User: The target is the DNA-binding response regulator MtrA: MQPKILVVDDDPAINEMLTIVLEAEGFDTSSVQDGAEAVEAFHTYDPDLVLLDLMLPGVNGIDICREIRRTSAVPIVMLTAKTDTVDVVLGLESGADDYITKPFKPKELIARIRARLRRVDDEPAEVLKIGDLTIDVPQHMVSRGDEEIALTPLEFDLLLEMARKPNQVHTRDELLETVWGYRNASDTRLVNVHVQRLRSKIELDPEHPEIILTVRGLGYKTGKPGV

The starting binder is a nanobody, numbered sequentially along its chain: QVKLEESGGGSVQAGGSLRLSCAASGHILFVQSMGWFRQVPGKEREGVARIYIFVGRTWYADSVRDRFTISQDNAKNTVYLQMNSLKLEDTAIYYCTLAQGSGDDDDDMIEVWGQGTQVTVSS

Here is the predicted structure of the unmutated complex.
């Protein structure tokens, strides 16, 4: 079945170009020009990924991202201008997985989409324990005792990458490569914001984390206190 | 730098209700949580309620659980504290607080405080 991509951008030429490029790469595509219709279109189309322009007339793209994330873990990749640094961080904090700057190269766009749509159902049977959490890899499920903790696929992959190598330091550049699929140096804020999001979900006190630890000047690791 | 503006304090009889508001403005990136502390003159400040902004998870001190409710409006960068069934011991200066990351790679947190608003509960 072809993966379904929802494109939210007010520029008809961008929408037409993205439809052509995406369909040539084997994706099904639907587009929305009016940001006010984006959330309804999301629920109607039921996409596998959303491309979301943050600069929409009349409607804040960050609010669309936040609204979709309230009920869905579907990957969201932002389309943004480089000069919108504040908007990038707010979009990531609101639930976006990644971003692409305009003007963008079709090859880069496709690579970001494929990185977010990577299948995980071929992973070995594995159950990990880290802190008081249980990670069920085949089911993509994290729990604390009987309580399930809902993570986006990218948040799950970030936790799993570190949990598989406990007490090892993972640099931000390594995590960008292994979790986001970047081959070259990229925006380390992607990691920092997602660690913040992950801590908010899995730490008993996110301001004093005990599961995901910062190693100052180096990166992050998972581990237990006193070990 | 983030600025916090508190409102909604005042005087109320025991058993009454008040609603505090705290609006954040300025550089609001990397905000992890907002909440409330209170201080009775001559005593240490104590935590009252906190909300973790991204996920909406809440925390309450035992003394206020089931009577106070913290909530947020992320579009307005504002948190609210609904205080019901107020008691004489709830009389204090209430401070809005905000925990914010520095935005650097070492993930240091800073804490920003409002000026405080007086809540007075009388019999």
């Amino acid at each position: 079945m072809q993966p379904k991509i929802l494109v939210v951008d007010d520029d008809p030429a961008i929408n037409e170009m993205l439809t052509i490029v995406l369909e040539a790469e084997g994706f099904d595509t639907s587009s929305v020009q009016d940001g006010a219709e984006a959330v309804e279109a999301f629920h109607t189309y039921d996409p596998d990924l959303v491309l979301l322009d943050l600069m929409l007339p009349g409607v804040n793209g960050i609010d669309i991202c936040r609204e979709i994330r309230r009920t869905s873990a579907v990957p969201i990749v932002m389309l943004t201008a480089k000069t919108d640094t504040v908007d990038v961080v707010l979009g990531l904090e609101s639930g976006a997985d990644d971003y692409i700057t305009k003007p963008f190269k079709p090859k880069e766009l496709i690579a970001r989409i494929r990185a977010r749509l990577r299948r995980v159902d071929d992973e070995p049977a594995e159950v990990l324990k880290i802190g008081d959490l249980t990670i069920d890899v085949p089911q993509h499920m994290v729990s604390r005792g009987d309580e399930e903790i809902a993570l986006t696929p990218l948040e799950f992959d970030l936790l799993l990458e570190m949990a598989r190598k406990p007490n090892q330091v993972h640099t931000r550049d390594e995590l960008l490569e292994t979790v986001w699929g970047y081959r070259n140096a990229s925006d380390t804020r992607l990691v920092n914001v997602h660690v913040q999001r992950l801590r908010s979900k899995i730490e008993l006190d996110p301001e004093h984390p005990e599961i995901i630890l910062t190693v100052r000047g180096l990166g992050y690791k998972t581990g237990k206190p006193g070990v | 730098q983030v600025k916090l503006e508190e409102s909604g304090g005042g005087s109320v009889q025991a058993g009454g209700s008040l609603r505090l508001s705290c609006a954040a403005s300025g550089h609001i990136l990397f905000v992890q949580s907002m909440g409330w502390f209170r201080q009775v003159p001559g005593k240490e400040r104590e935590g009252v309620a906190r909300i973790y902004i991204f996920v909406g998870r809440t925390w309450y001190a035992d003394s206020v659980r089931d009577r106070f409710t913290i909530s947020q409006d992320n579009a307005k960068n504002t948190v609210y504290l609904q205080m019901n069934s107020l008691k004489l011991e709830d009389t204090a200066i209430y401070y809005c607080t905000l925990a914010q990351g520095s935005g650097d790679d070492d993930d240091d947190m800073i804490e920003v405080w409002g000026q405080g608003t007086q809540v007075t509960v009388s019999s």

Where does it sit?

Reply: All structures and binding effects here are predicted, not measured. CDR1 lies against the target's V86, V89, L90 and E93. CDR2 meets the target's R197, S200, K201 and the loop from E203 to E207. A run of CDR3 aspartates faces the target's R172, R199 and R216. Each trial is compared with the parent sequence, the best design so far.

User: Could F30Y+Y52H+D108S boost the binder's affinity?

Reply: No, predicted binding falls sharply, and no reliable pose emerges. In the parent sequence, F30 rests on the target's V89, Y52 hydrogen-bonds to its D205, and D108 forms a salt bridge with its R216. All three CDRs change, so no single edit can be blamed.

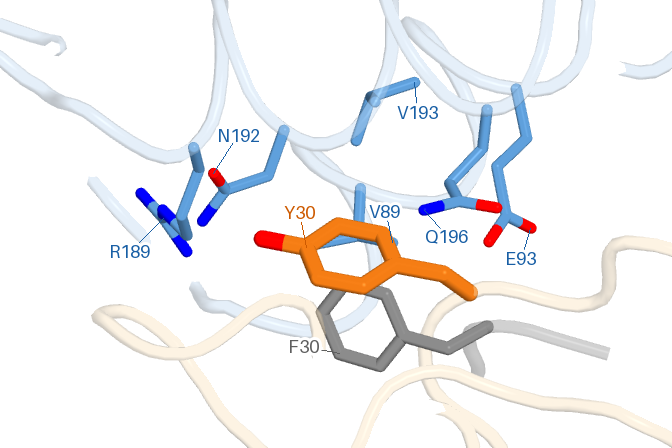
F30Y near the target's V89, E93 and V193, with the old side chain gray, the new one orange and target residues blue. In every panel, a dashed line is a polar contact in that particular model; the discussion ignores those that don't recur across predictions.

User: I'm tempted to drop S33E. Would I miss a better binder?

Reply: No, binding is predicted to be far weaker, with no dependable pose. S33 in CDR1 hydrogen-bonds to the target's E207, so a glutamate there probably sets one negative charge against another.

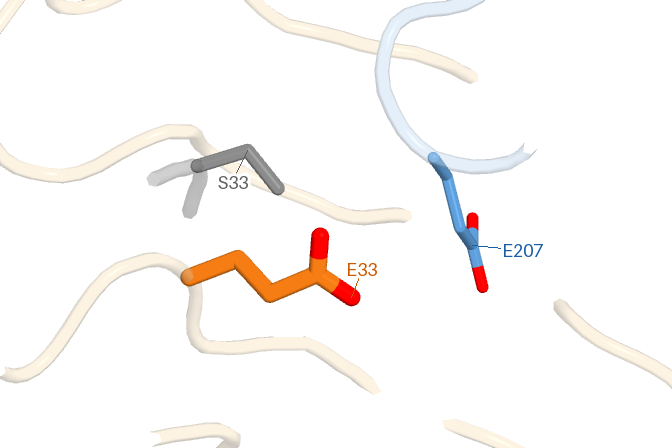
S33E beside the target's E207.

User: Does V31I strengthen the binder's hold?

Reply: No, modelled binding gets weaker and the pose is uncertain. V31 in CDR1 only grazes the target's E93 and Q196, which doesn't explain why an extra carbon hurts.

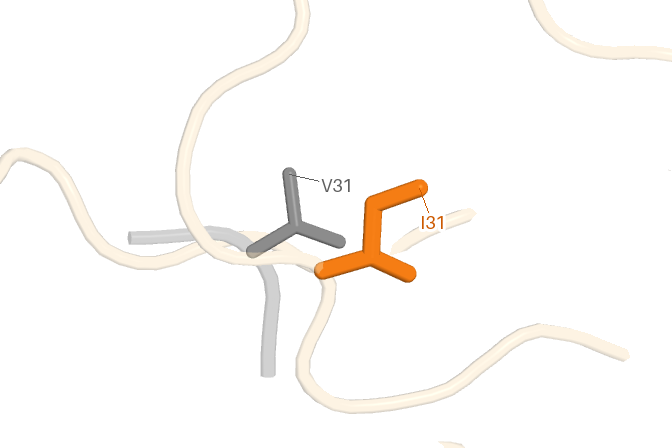
V31I, with no target residue close enough to draw.

User: Could F54Y+M109L+E111K raise affinity?

Reply: Yes, predicted affinity rises, and this becomes the parent sequence. In CDR2, Y54 keeps phenylalanine's packing against the target's E93 and R197 and adds hydrogen bonds to E155 and R197, polar partners suited to a hydroxyl. In CDR3, L109 reaches the target's E207, whereas M109 had no steady contact. Neither residue at 111 has one. The binder's D105 and D106 each lose a hydrogen bond, and the net gain belongs to the edits as a group.

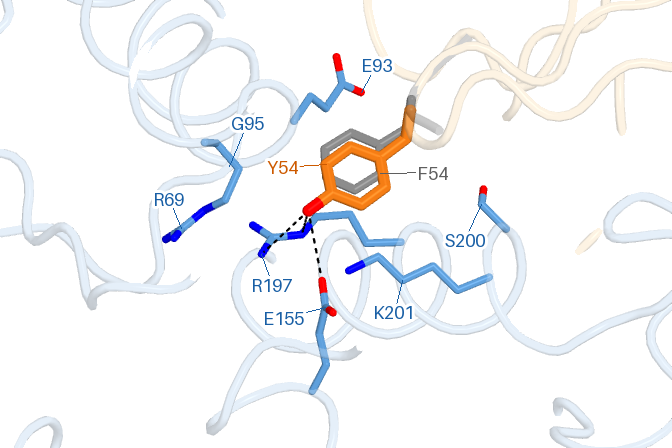
F54Y among the target's E93, E155 and R197.

User: Would skipping D108E mean missing a better binder?

Reply: No, it is predicted to bind about the same. The longer acid only brushes the target's R216 where D108 made a salt bridge, and the binder's framework N74 leaves the target's R66. Neither contact seems essential.

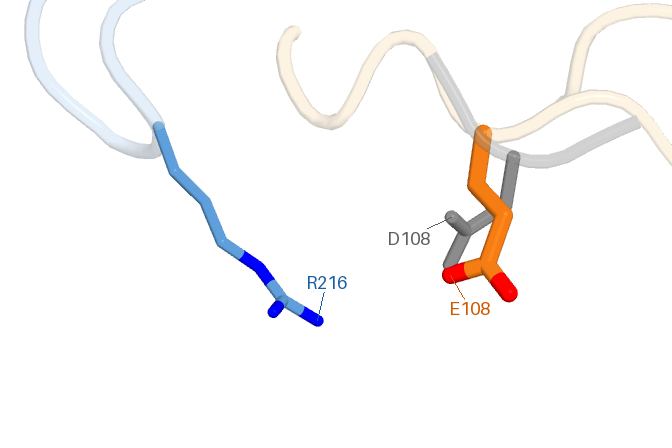
D108E beside the target's R216.

User: Does R50Y tighten the hold?

Reply: No, computed binding stays roughly level. In this parent sequence, R50 in CDR2 hardly reaches the target's D205 and E207, and tyrosine makes no steady contact, so little appears to be lost.

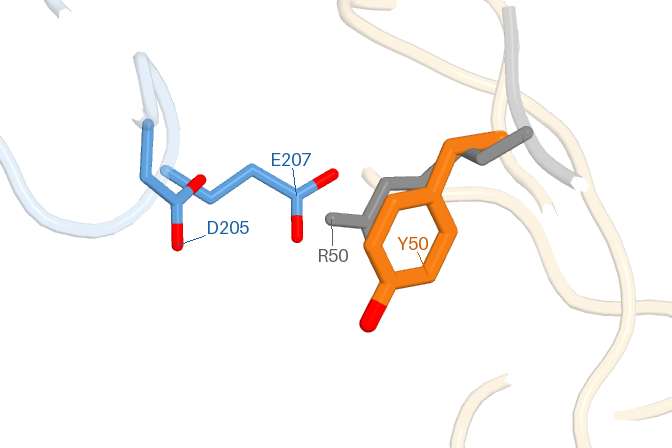
R50Y near the target's D205 and E207.

User: Could V55S boost affinity?

Reply: Yes, the predicted gain is large, and the edit joins the parent sequence. Like valine, serine at this CDR2 position lies against the target's S200 and K201, but it also hydrogen-bonds to the S200 backbone. The binder's Y54 and R57 now reach K201 too, though Y54 leaves the target's E93 and D106 loses its salt bridge to R216. A small polar side chain plausibly seats the loop better.

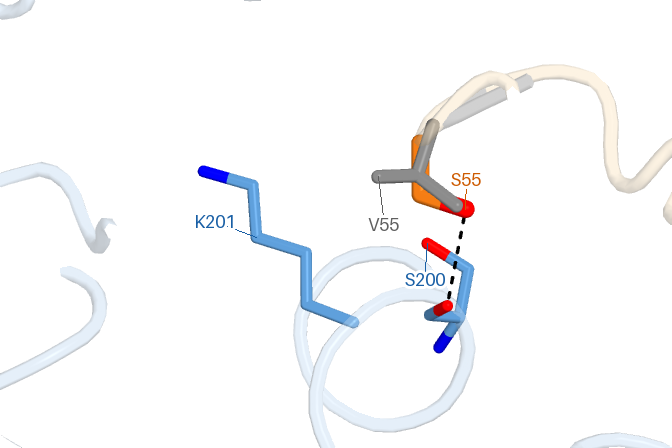
V55S against the target's S200 and K201.

User: If I drop F30W+Y54W+D108W, do I lose a better binder?

Reply: No, expected binding declines steeply, leaving no trustworthy pose. Tryptophans replace F30 on the target's V89, the Y54 hydroxyl that bonds to its E155 and R197, and the D108 charge facing its R216. Crowding or lost polar contacts could be responsible.

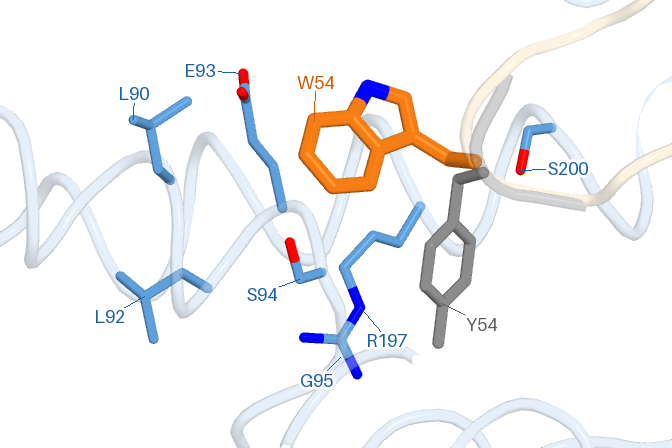
Y54W, overlaid on the earlier design's pose, near the target's E93 and R197.

User: Does R50E+S55K+L109M strengthen binding?

Reply: No, it is predicted to be much weaker, without a settled pose. R50E puts an acid near the target's E207, S55K trades the serine bonded to its S200 for a positive charge beside K201, and L109M replaces the leucine resting on E207. Charge repulsion is plausible, but the edits aren't separated.

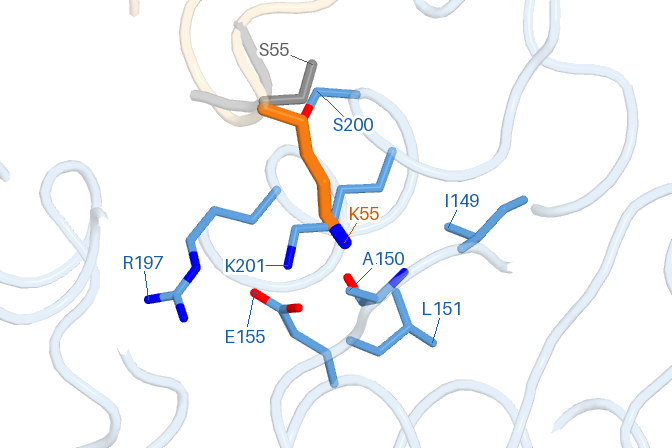
S55K, overlaid on the earlier design's pose, near the target's R197, S200 and K201.

User: Could Q32L+S55G+D108E improve affinity?

Reply: No, modelled affinity stays about level. In CDR1, L32 swaps glutamine's hydrogen bond to the target's Q196 for packing against Q196, P206 and E207, and F30 gains contacts with the target's V193 and Q196. Meanwhile G55 and E108 lose their hold on the target, and Y52 loses its bond to the target's D205. Gains and losses may cancel.

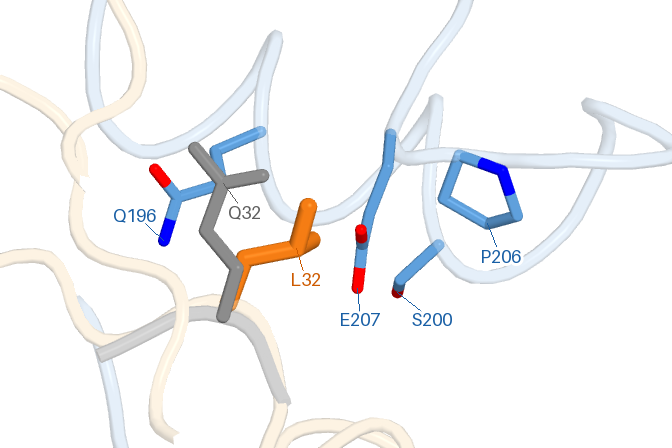
Q32L beside the target's Q196, P206 and E207.

User: I'm tempted to drop F30P+R50G+L109V. Would I miss anything?

Reply: No, predicted binding is far worse and the pose is unresolved. Proline removes the ring lying on the target's V89 and the backbone NH that could bond to its E93. The other edits shrink side chains near the target's E207, so the cause remains open.

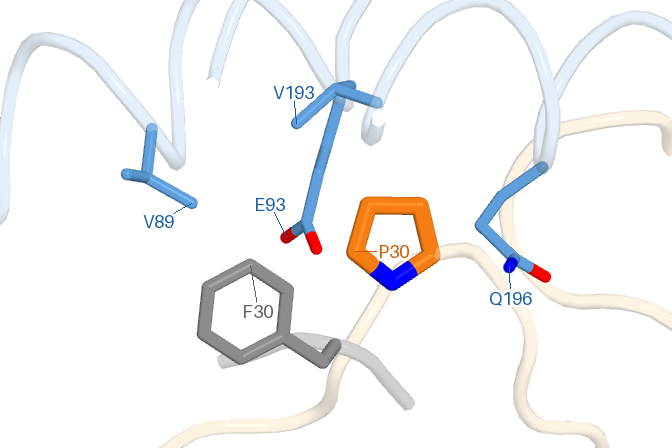
F30P, overlaid on the earlier design's pose, near the target's V89, E93 and V193.

User: Does V31K strengthen the hold?

Reply: No, modelled binding weakens greatly, with no credible pose. V31 only skims the target's E93. Since isoleucine also hurts, this position may tolerate larger side chains poorly, whatever their charge.

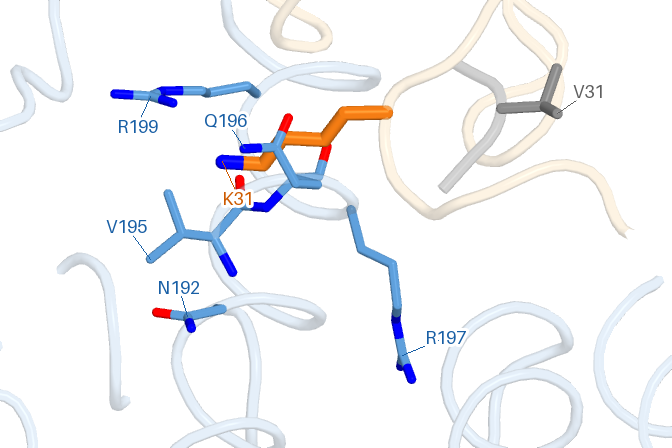
V31K, overlaid on the earlier design's pose, near the target's Q196, R197 and R199.

User: Could Q32L+I53T+Q100R boost affinity?

Reply: Yes, it is predicted to bind better, and all three edits enter the parent sequence. L32 again trades a hydrogen bond for packing on the target's Q196, P206 and E207. F30 gains the target's V193 and Q196, and the V31 backbone bonds to its E93, though CDR2 sheds some packing on K201 and E207. Positions 53 in CDR2 and 100 in CDR3 make no steady contact before or after. Better seating of CDR1 may explain the gain, but Q32L is never tested alone.

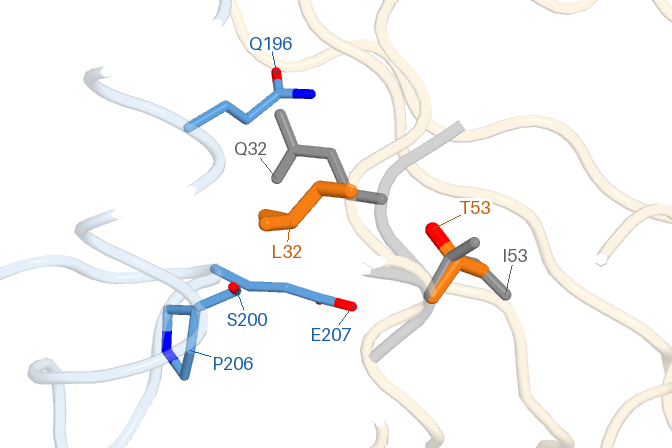
Q32L and I53T, with the target's Q196, S200, P206 and E207.

User: Would dropping R57Q+D105I+D106S cost me a better binder?

Reply: No, computed binding drops sharply and no firm pose remains. In the parent sequence, R57 hydrogen-bonds to the target's backbone at S200, E203 and L204, while D105 and D106 form salt bridges with its R172 and R216. Removing all three charges probably dismantles too much of this network.

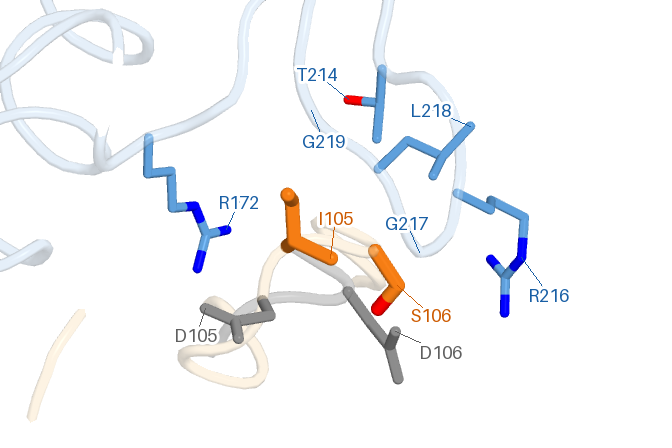
D105I and D106S near the target's R172, R216 and G217.

User: Does V31L+D108E+L109R strengthen binding?

Reply: No, predicted binding is much weaker. L31 loses valine's backbone bonds to the target's E93 and Q196, and neighboring L32 slips off its P206 and E207. E108 gives up the salt bridge to the target's R216, and R109 only grazes the E207 that leucine packed against. D108E alone was neutral earlier, so suspicion falls on the other two edits.

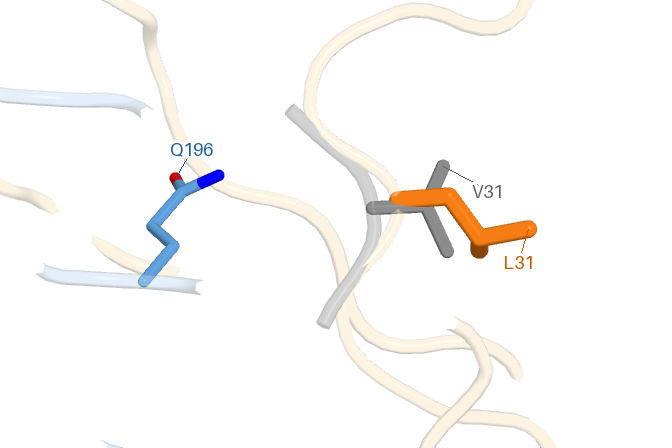
V31L near the target's Q196.

User: Which design is best overall?

Reply: The one carrying Q32L+I53T+F54Y+V55S+Q100R+M109L+E111K, which has a confidently modelled interface and is predicted to bind far better than the start: QVKLEESGGGSVQAGGSLRLSCAASGHILFVLSMGWFRQVPGKEREGVARIYTYSGRTWYADSVRDRFTISQDNAKNTVYLQMNSLKLEDTAIYYCTLARGSGDDDDDLIKVWGQGTQVTVSS

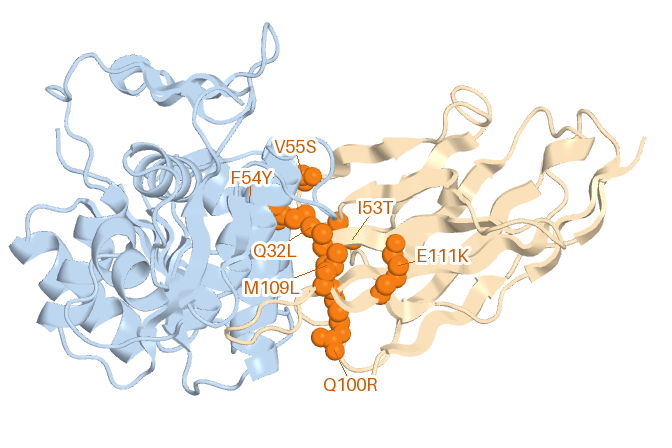
The final complex, with the target pale blue, the binder pale orange and side chains that differ from the start as orange spheres.

User: What does this target want from a binder?

Reply: In CDR1, the predictions favor hydrophobic L29 and F30 on the target's V86, V89, L90 and V193, valine at 31, leucine at 32 against its Q196 and P206, and serine at 33 bonding to its E207. In CDR2, they favor tyrosine at 54 for the target's E155 and R197, serine at 55 for its S200 backbone, and arginine at 57 for the adjoining loop. Serine at 55 is the only gain traced to a single edit.

In CDR3, they favor aspartates at 105 to 107 facing the target's R172, R216 and R199, with L109 and K111 against its E207. Positions 50 and 108 each tolerate the one substitution tried alone. The predictions argue against an acid at 33, larger side chains at 31, and stripping the charges from 57, 105 and 106 together.